# Substitutions in a minibinder against a Shewanella DUF2057 protein

The target is a DUF2057 domain-containing protein from an unclassified Shewanella.

Target sequence: MSKVIRCLFCLSIIISSFSSHAEYIVEVTLDINGMYQGKQEIGLQESKTLKKTDNTVLLLISQSYVHDNYATLNYTVIEYLISDPETRNELKLPSISTLVNNEASLSLGDDLSYSVTVREVNK

Starting binder sequence: DLQEFLDILSRLSQELAAVLKAGEVDSEELRELIPETVEDFLKSHDFKKSVSVKFNDDKGRFDITFKNGGAKFKMSFFRKPQ

Every structure here is a model, and every statement about binding comes from a prediction for the interface rather than from a measurement.

## 1. L9F and L20V

Together, L9F and L20V are predicted to diminish binding. Neither leucine, both in the binder's first helix, makes a lasting contact with the target, and the variant cannot be placed reliably. Altered packing within the binder is a possible cause. The starting design remains the parent sequence.

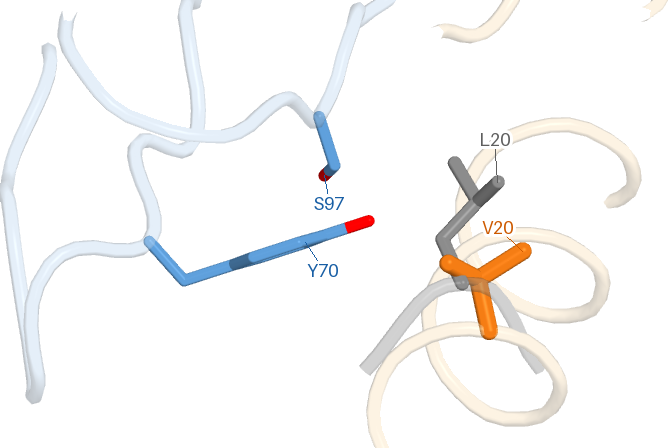
L20V near the target's Tyr70 and Ser97, with the old side chain gray, the new one orange and target residues blue. These views use one predicted model apiece and draw its polar contacts as dashes; the text counts only contacts that most of the models share.

## 2. L16H and K80L

The calculation disfavors L16H with K80L, and both are dropped. Binder Leu16, in the first helix, has no persistent target contact, while loop residue Lys80 only grazes the target's Asn102. The variant's placement is uncertain, so neither the polar histidine nor the lost charge can be singled out.

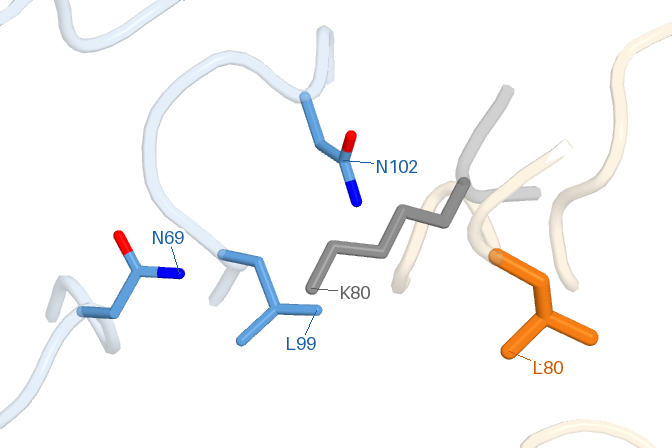
K80L beside the target's Asn69, Leu99 and Asn102.

## 3. E24D and F73M

E24D with F73M is predicted to be tolerated, without improving on the parent sequence. On the binder's third strand, methionine rests against the target's Leu108 as phenylalanine did, suggesting that another large hydrophobic residue can serve. The shorter loop residue Asp24 gives up only a faint touch with the target's Leu99. Neither is kept.

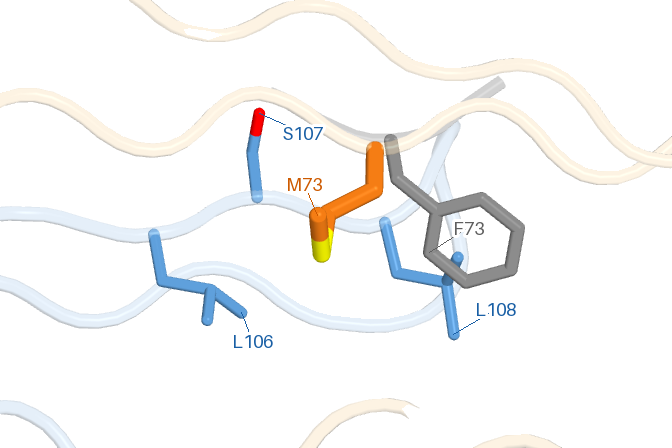
F73M with the target's Leu106, Ser107 and Leu108.

## 4. S10Y and A17F

S10Y with A17F is a predicted loss. In the parent sequence's first helix, Ser10 lies against the target's Ser95 and hydrogen-bonds to its backbone, while Ala17 meets the target's Tyr70 and Ser97. Aromatic rings may crowd one or both sites, but the variant has no dependable binding geometry to confirm this. It is discarded.

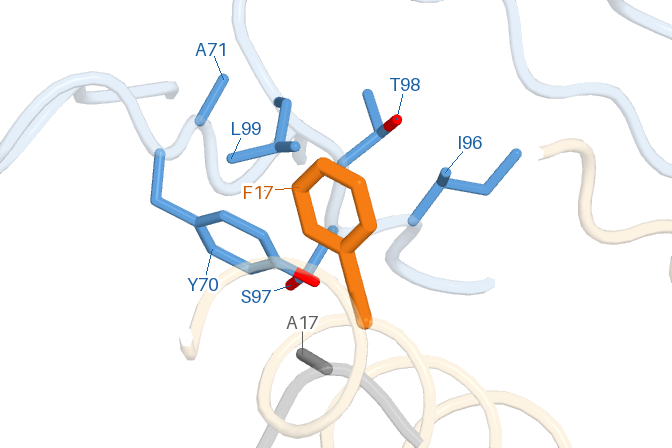
A17F, overlaid on the earlier design's pose, near the target's Tyr70, Ile96, Ser97 and Leu99.

## 5. L20A and F73Y

L20A and F73Y together are computed to be neutral and are not retained. Binder Tyr73 still meets the target's Leu108, and position 20 stays out of contact. The binder shifts, bringing its Gln3, Leu6 and Leu9 against the target's Lys92, Leu91 and Pro94, respectively. Binder Ser10 and Phe77 lose their packing and Ser13 its hydrogen bond, so the gains and losses may cancel.

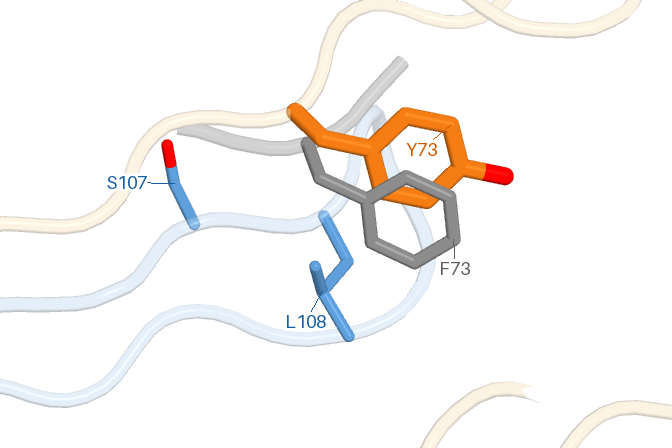
F73Y beside the target's Ser107 and Leu108.

## 6. A17M and R79M

Predicted binding is about unchanged with A17M and R79M, so the parent sequence stays. Binder Ala17 lay against the target's Tyr70 and Ser97, and loop residue Arg79 brushed its Asn102. The model cannot settle where the variant sits, leaving the methionines' contacts unknown.

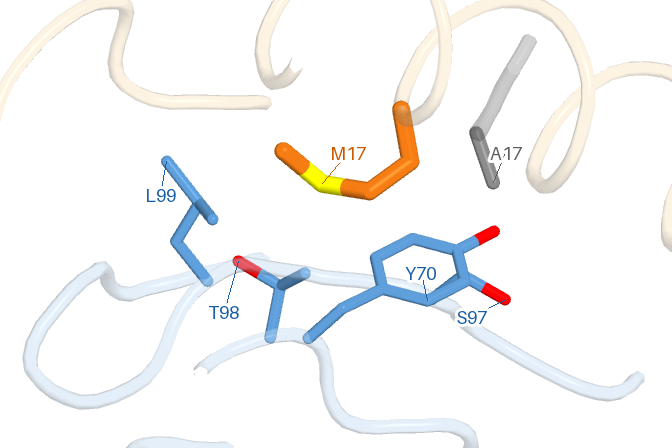
A17M near the target's Tyr70, Ser97, Thr98 and Leu99.

## 7. S13F

S13F is predicted to be damaging and is not kept. Binder Ser13 reaches from the first helix to hydrogen-bond with the backbone of the target's Ser97. Phenylalanine lacks the hydroxyl and needs far more room, either of which could explain why no reliable complex emerges.

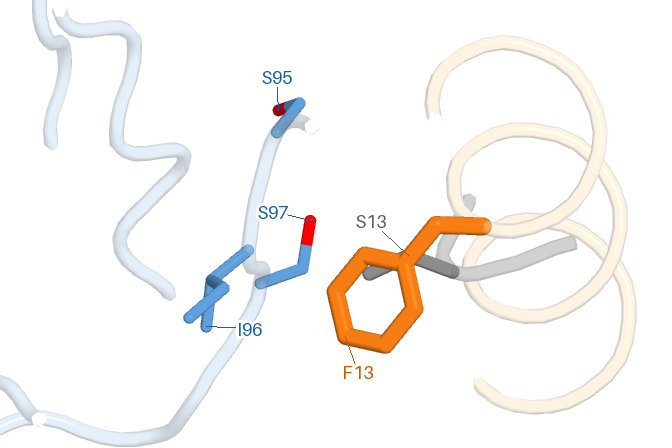
S13F facing the target's Ser95, Ile96 and Ser97.

## 8. L9K

L9K is computed to be unfavorable, and leucine stays. Binder Leu9 has no lasting target contact, and the variant's position is unresolved. Still, the site lies near the target's Pro94, Leu106 and Leu108, where a charge would plausibly be poorly solvated. The earlier variant containing L9F also lost ground, so shape may matter too.

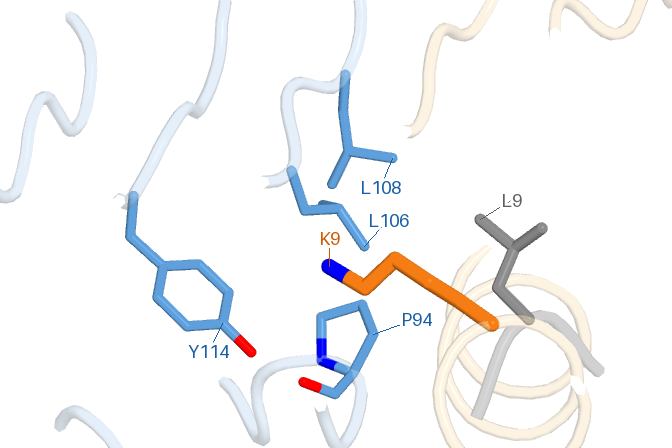
L9K, overlaid on the earlier design's pose, near the target's Pro94, Leu106, Leu108 and Tyr114.

## 9. K21N

K21N is predicted to boost binding, and this variant becomes the parent sequence. Binder Lys21, in the first helix, barely reached the target's Asp68, and asparagine makes no stable contact. The binder repositions, however: its Leu2 and Leu6 now meet the target's Leu91, and its Phe5 meets the target's Leu108. Binder Ser10 and Ser13 lose their hydrogen bonds, and Ser10 its packing against the target's Ser95. The benefit probably comes indirectly, through new hydrophobic contact.

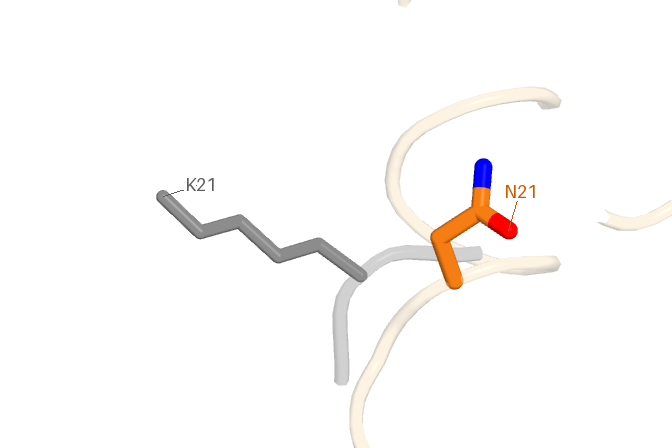
K21N, with the old binder overlaid on the new pose and no target residue close enough to draw.

## 10. L2V and K59T

Combining L2V with K59T gives a predicted loss, and both are dropped. In the parent sequence, Leu2 of the first helix touches the target's Leu91, and loop residue Lys59 hydrogen-bonds to the target's Asn102. Either shorter replacement might fail to reach its partner, although the variant is too uncertainly placed to tell.

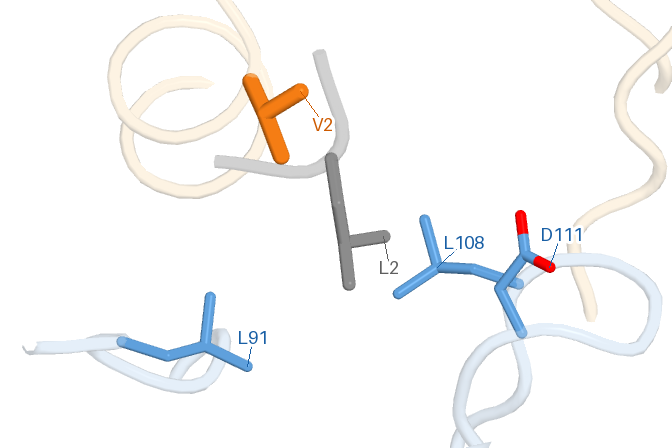
L2V near the target's Leu91, Leu108 and Asp111.

## 11. A71K

A71K is predicted to be advantageous and is carried forward. Binder Ala71, on the third strand, only skimmed the target's Gly109. Lysine forms a salt bridge with the target's Asp111. Since this is the only substitution, that pairing of opposite charges is the likely source of the gain.

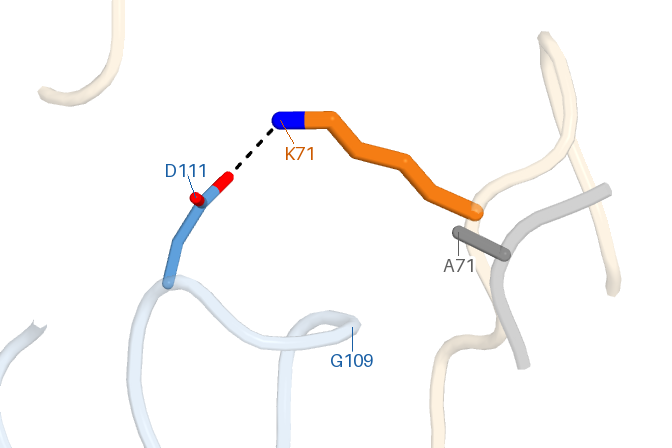
A71K with the target's Gly109 and Asp111.

## 12. T37V and T65S

The calculation favors T37V with T65S, and both join the parent sequence. Binder positions 37, in the second helix, and 65, in the second strand, have no persistent target contact before or after. Elsewhere, binder Asn21 gains a hydrogen bond to the target's Tyr70, and binder Phe73 now also meets the target's Leu106. A subtle adjustment of the fold is plausible, but neither substitution can be credited alone.

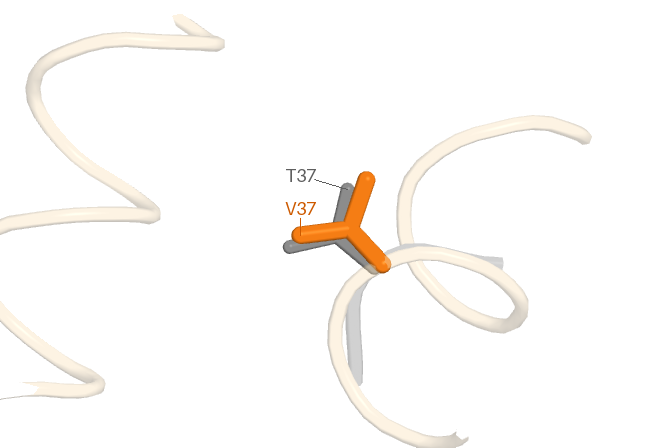
T37V, with no target residue close enough to draw.

## 13. F78T

F78T is predicted to diminish binding, so phenylalanine stays. On the binder's third strand, Phe78 lies against the target's Thr98, Leu99, Asn102 and Ala104. Threonine keeps the hydrogen bond from its backbone to the target's Tyr70, but of that packing only Asn102 remains. Binder Leu2 also leaves the target's Leu91, while binder Ser10 regains its hydrogen bond. The small side chain apparently cannot cover the surface that the ring did.

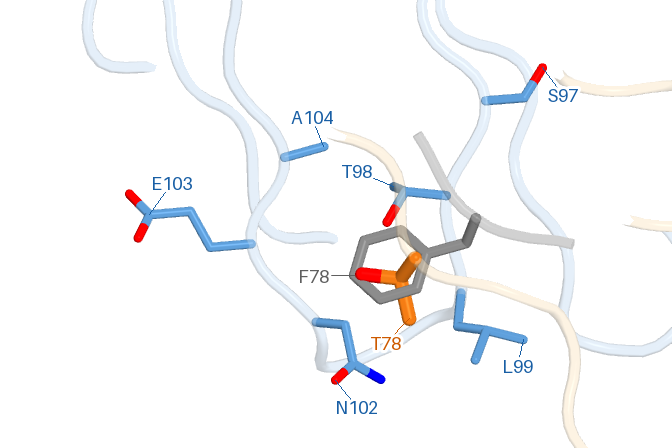
F78T among the target's Thr98, Leu99, Asn102 and Ala104.

## 14. A17K and F77L

A17K with F77L is a predicted gain, giving a new parent sequence. Binder Ala17 no longer had a lasting contact, whereas lysine lies along the target's Tyr70 and Ser97 and hydrogen-bonds to its Thr72 and Ser97. A flexible chain with a polar tip seems to suit this hydroxyl-rich patch, something neither phenylalanine nor methionine offered.

On the third strand, F77L removes a marginal touch with the target's Ser97. Binder Ser76 gains contact with the target's Ala104, and binder Leu9 leaves the target's Pro94. Lysine is the more visible contributor, but its effect is not isolated.

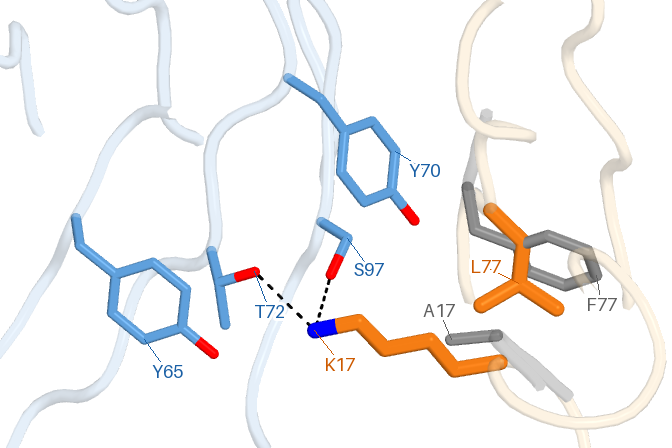
A17K and F77L with the target's Tyr65, Tyr70, Thr72 and Ser97.

## 15. S76I

S76I is disfavored by the calculation and left behind. Isoleucine preserves the third strand's backbone pairing with the target's Ser105 and its contact with the target's Ala104, but cannot make serine's side-chain hydrogen bond to the Ser105 backbone. Binder Lys17 also loses the target's Ser97, and binder Met75 the target's Leu106. New contacts from binder Leu77 and Phe78 to the target's Ile96 and Ser97, respectively, apparently do not compensate.

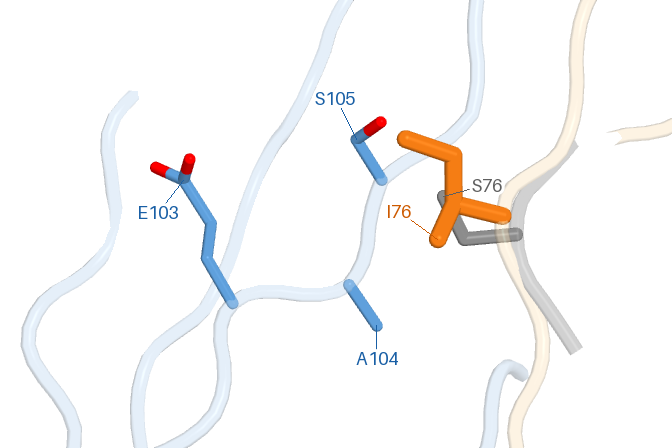
S76I beside the target's Glu103, Ala104 and Ser105.

## 16. N21E and F78T

N21E with F78T is computed to be unfavorable, and the parent sequence is unchanged. Binder Glu21 only brushes the target's Tyr70, to which asparagine hydrogen-bonded. Binder Thr78 gains backbone pairing with the target's Ser97, but its packing shrinks to the target's Leu99, and binder Lys17 loses Ser97. Because F78T was already disfavored alone, glutamate's own effect is unclear.

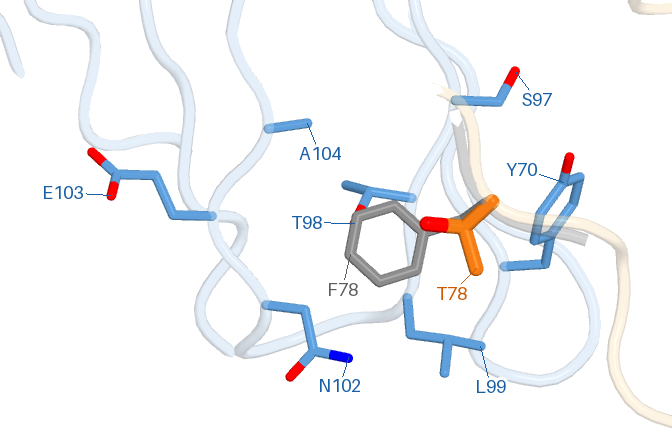
F78T near the target's Tyr70, Ser97, Leu99 and Ala104.

## 17. F73L and F78T

The pair F73L and F78T is predicted to be damaging, and both phenylalanines stay. Binder Leu73 reaches the target's Leu108 but no longer its Leu106. Binder Thr78 meets the target's Thr98 and Leu99 while losing Asn102 and Ala104. Reduced coverage along the strand is a likely cause, though F78T alone could account for the outcome.

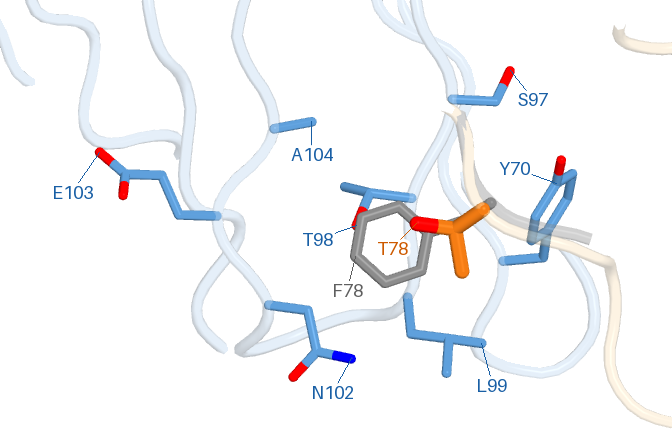
F78T with the target's Thr98, Leu99, Asn102 and Ala104.

## 18. P81Q

P81Q is predicted to be tolerated, with no advantage, and is not adopted. In the binder's terminal loop, glutamine keeps proline's contact with the target's Leu99 but loses its Tyr70. Binder Lys17 gives up its hydrogen bond to the target's Ser97. Added packing by binder Leu9, Lys71 and Phe78 may offset these losses.

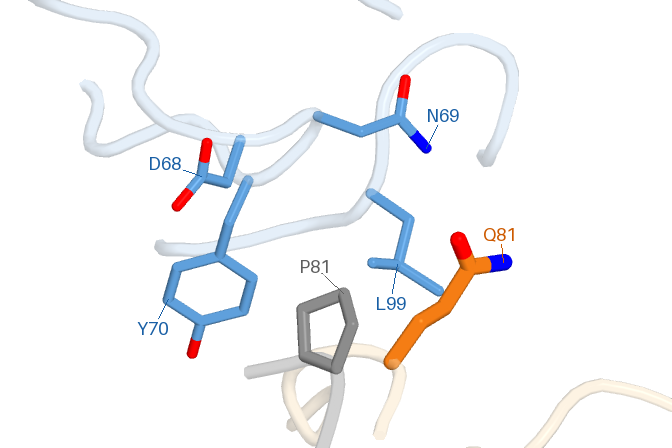
P81Q near the target's Asp68, Asn69, Tyr70 and Leu99.

## 19. R31V

R31V is a predicted loss and is not kept. Neither arginine nor valine at this site in the binder's second helix makes a lasting target contact, so the contacts offer no explanation. Valine's weak preference for helices is one possibility.

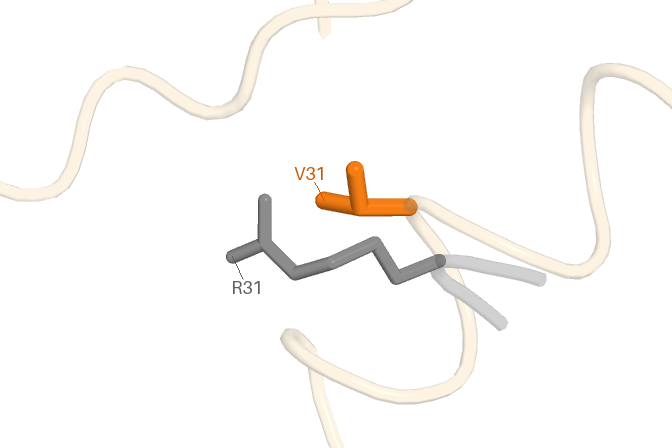
R31V, with no target residue close enough to draw.

## The resulting design and what the predictions favor

The best design is variant 14, which carries A17K, K21N, T37V, T65S, A71K and F77L. It is predicted to bind far better than the starting design, and its interface is modelled with confidence.

Final binder sequence: DLQEFLDILSRLSQELKAVLNAGEVDSEELRELIPEVVEDFLKSHDFKKSVSVKFNDDKGRFDISFKNGGKKFKMSLFRKPQ

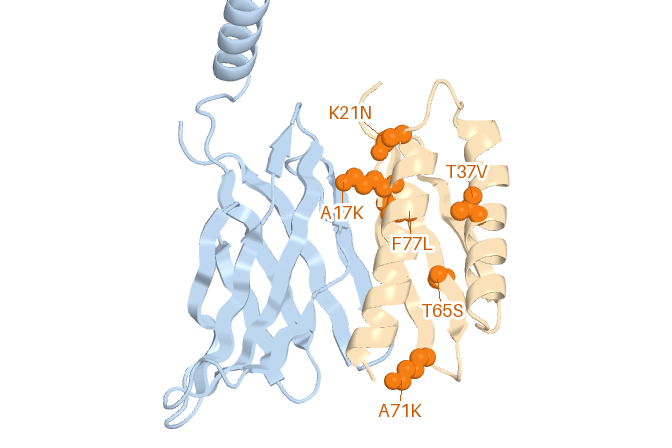
The final complex, with the target pale blue, the binder pale orange and side chains that differ from the start shown as orange spheres.

The predictions favor a binder that extends the target's sheet, with the backbones of binder Lys72, Lys74 and Ser76 pairing with the target's Gly109, Ser107 and Ser105. Along this strand, they favor lysine at 71 for the target's Asp111, large hydrophobic residues at 73 and 75 over its Leu106 and Leu108, and a small hydroxyl-bearing side chain at 76. Phenylalanine at 78 covers the target's Thr98, Leu99, Asn102 and Ala104.

In the binder's first helix, the favored design sets hydrophobic Leu2, Phe5, Leu6 and Leu9 against the patch formed by the target's Leu91, Pro94, Leu108 and Leu112. Small serines at binder positions 10 and 13 fit beside the target's Pro94 and Ser95. Further along, binder Lys17 and Asn21 supply hydrogen bonds to the target's Tyr70, Thr72 and Ser97, although Lys17 is tested only alongside F77L.

The calculations argue against lysine at binder position 9, a bulky ring at 13, isoleucine at 76 and shrinking Phe78 to threonine. They also caution against treating distant sites as free to change, since substitutions away from the interface move predicted binding in both directions.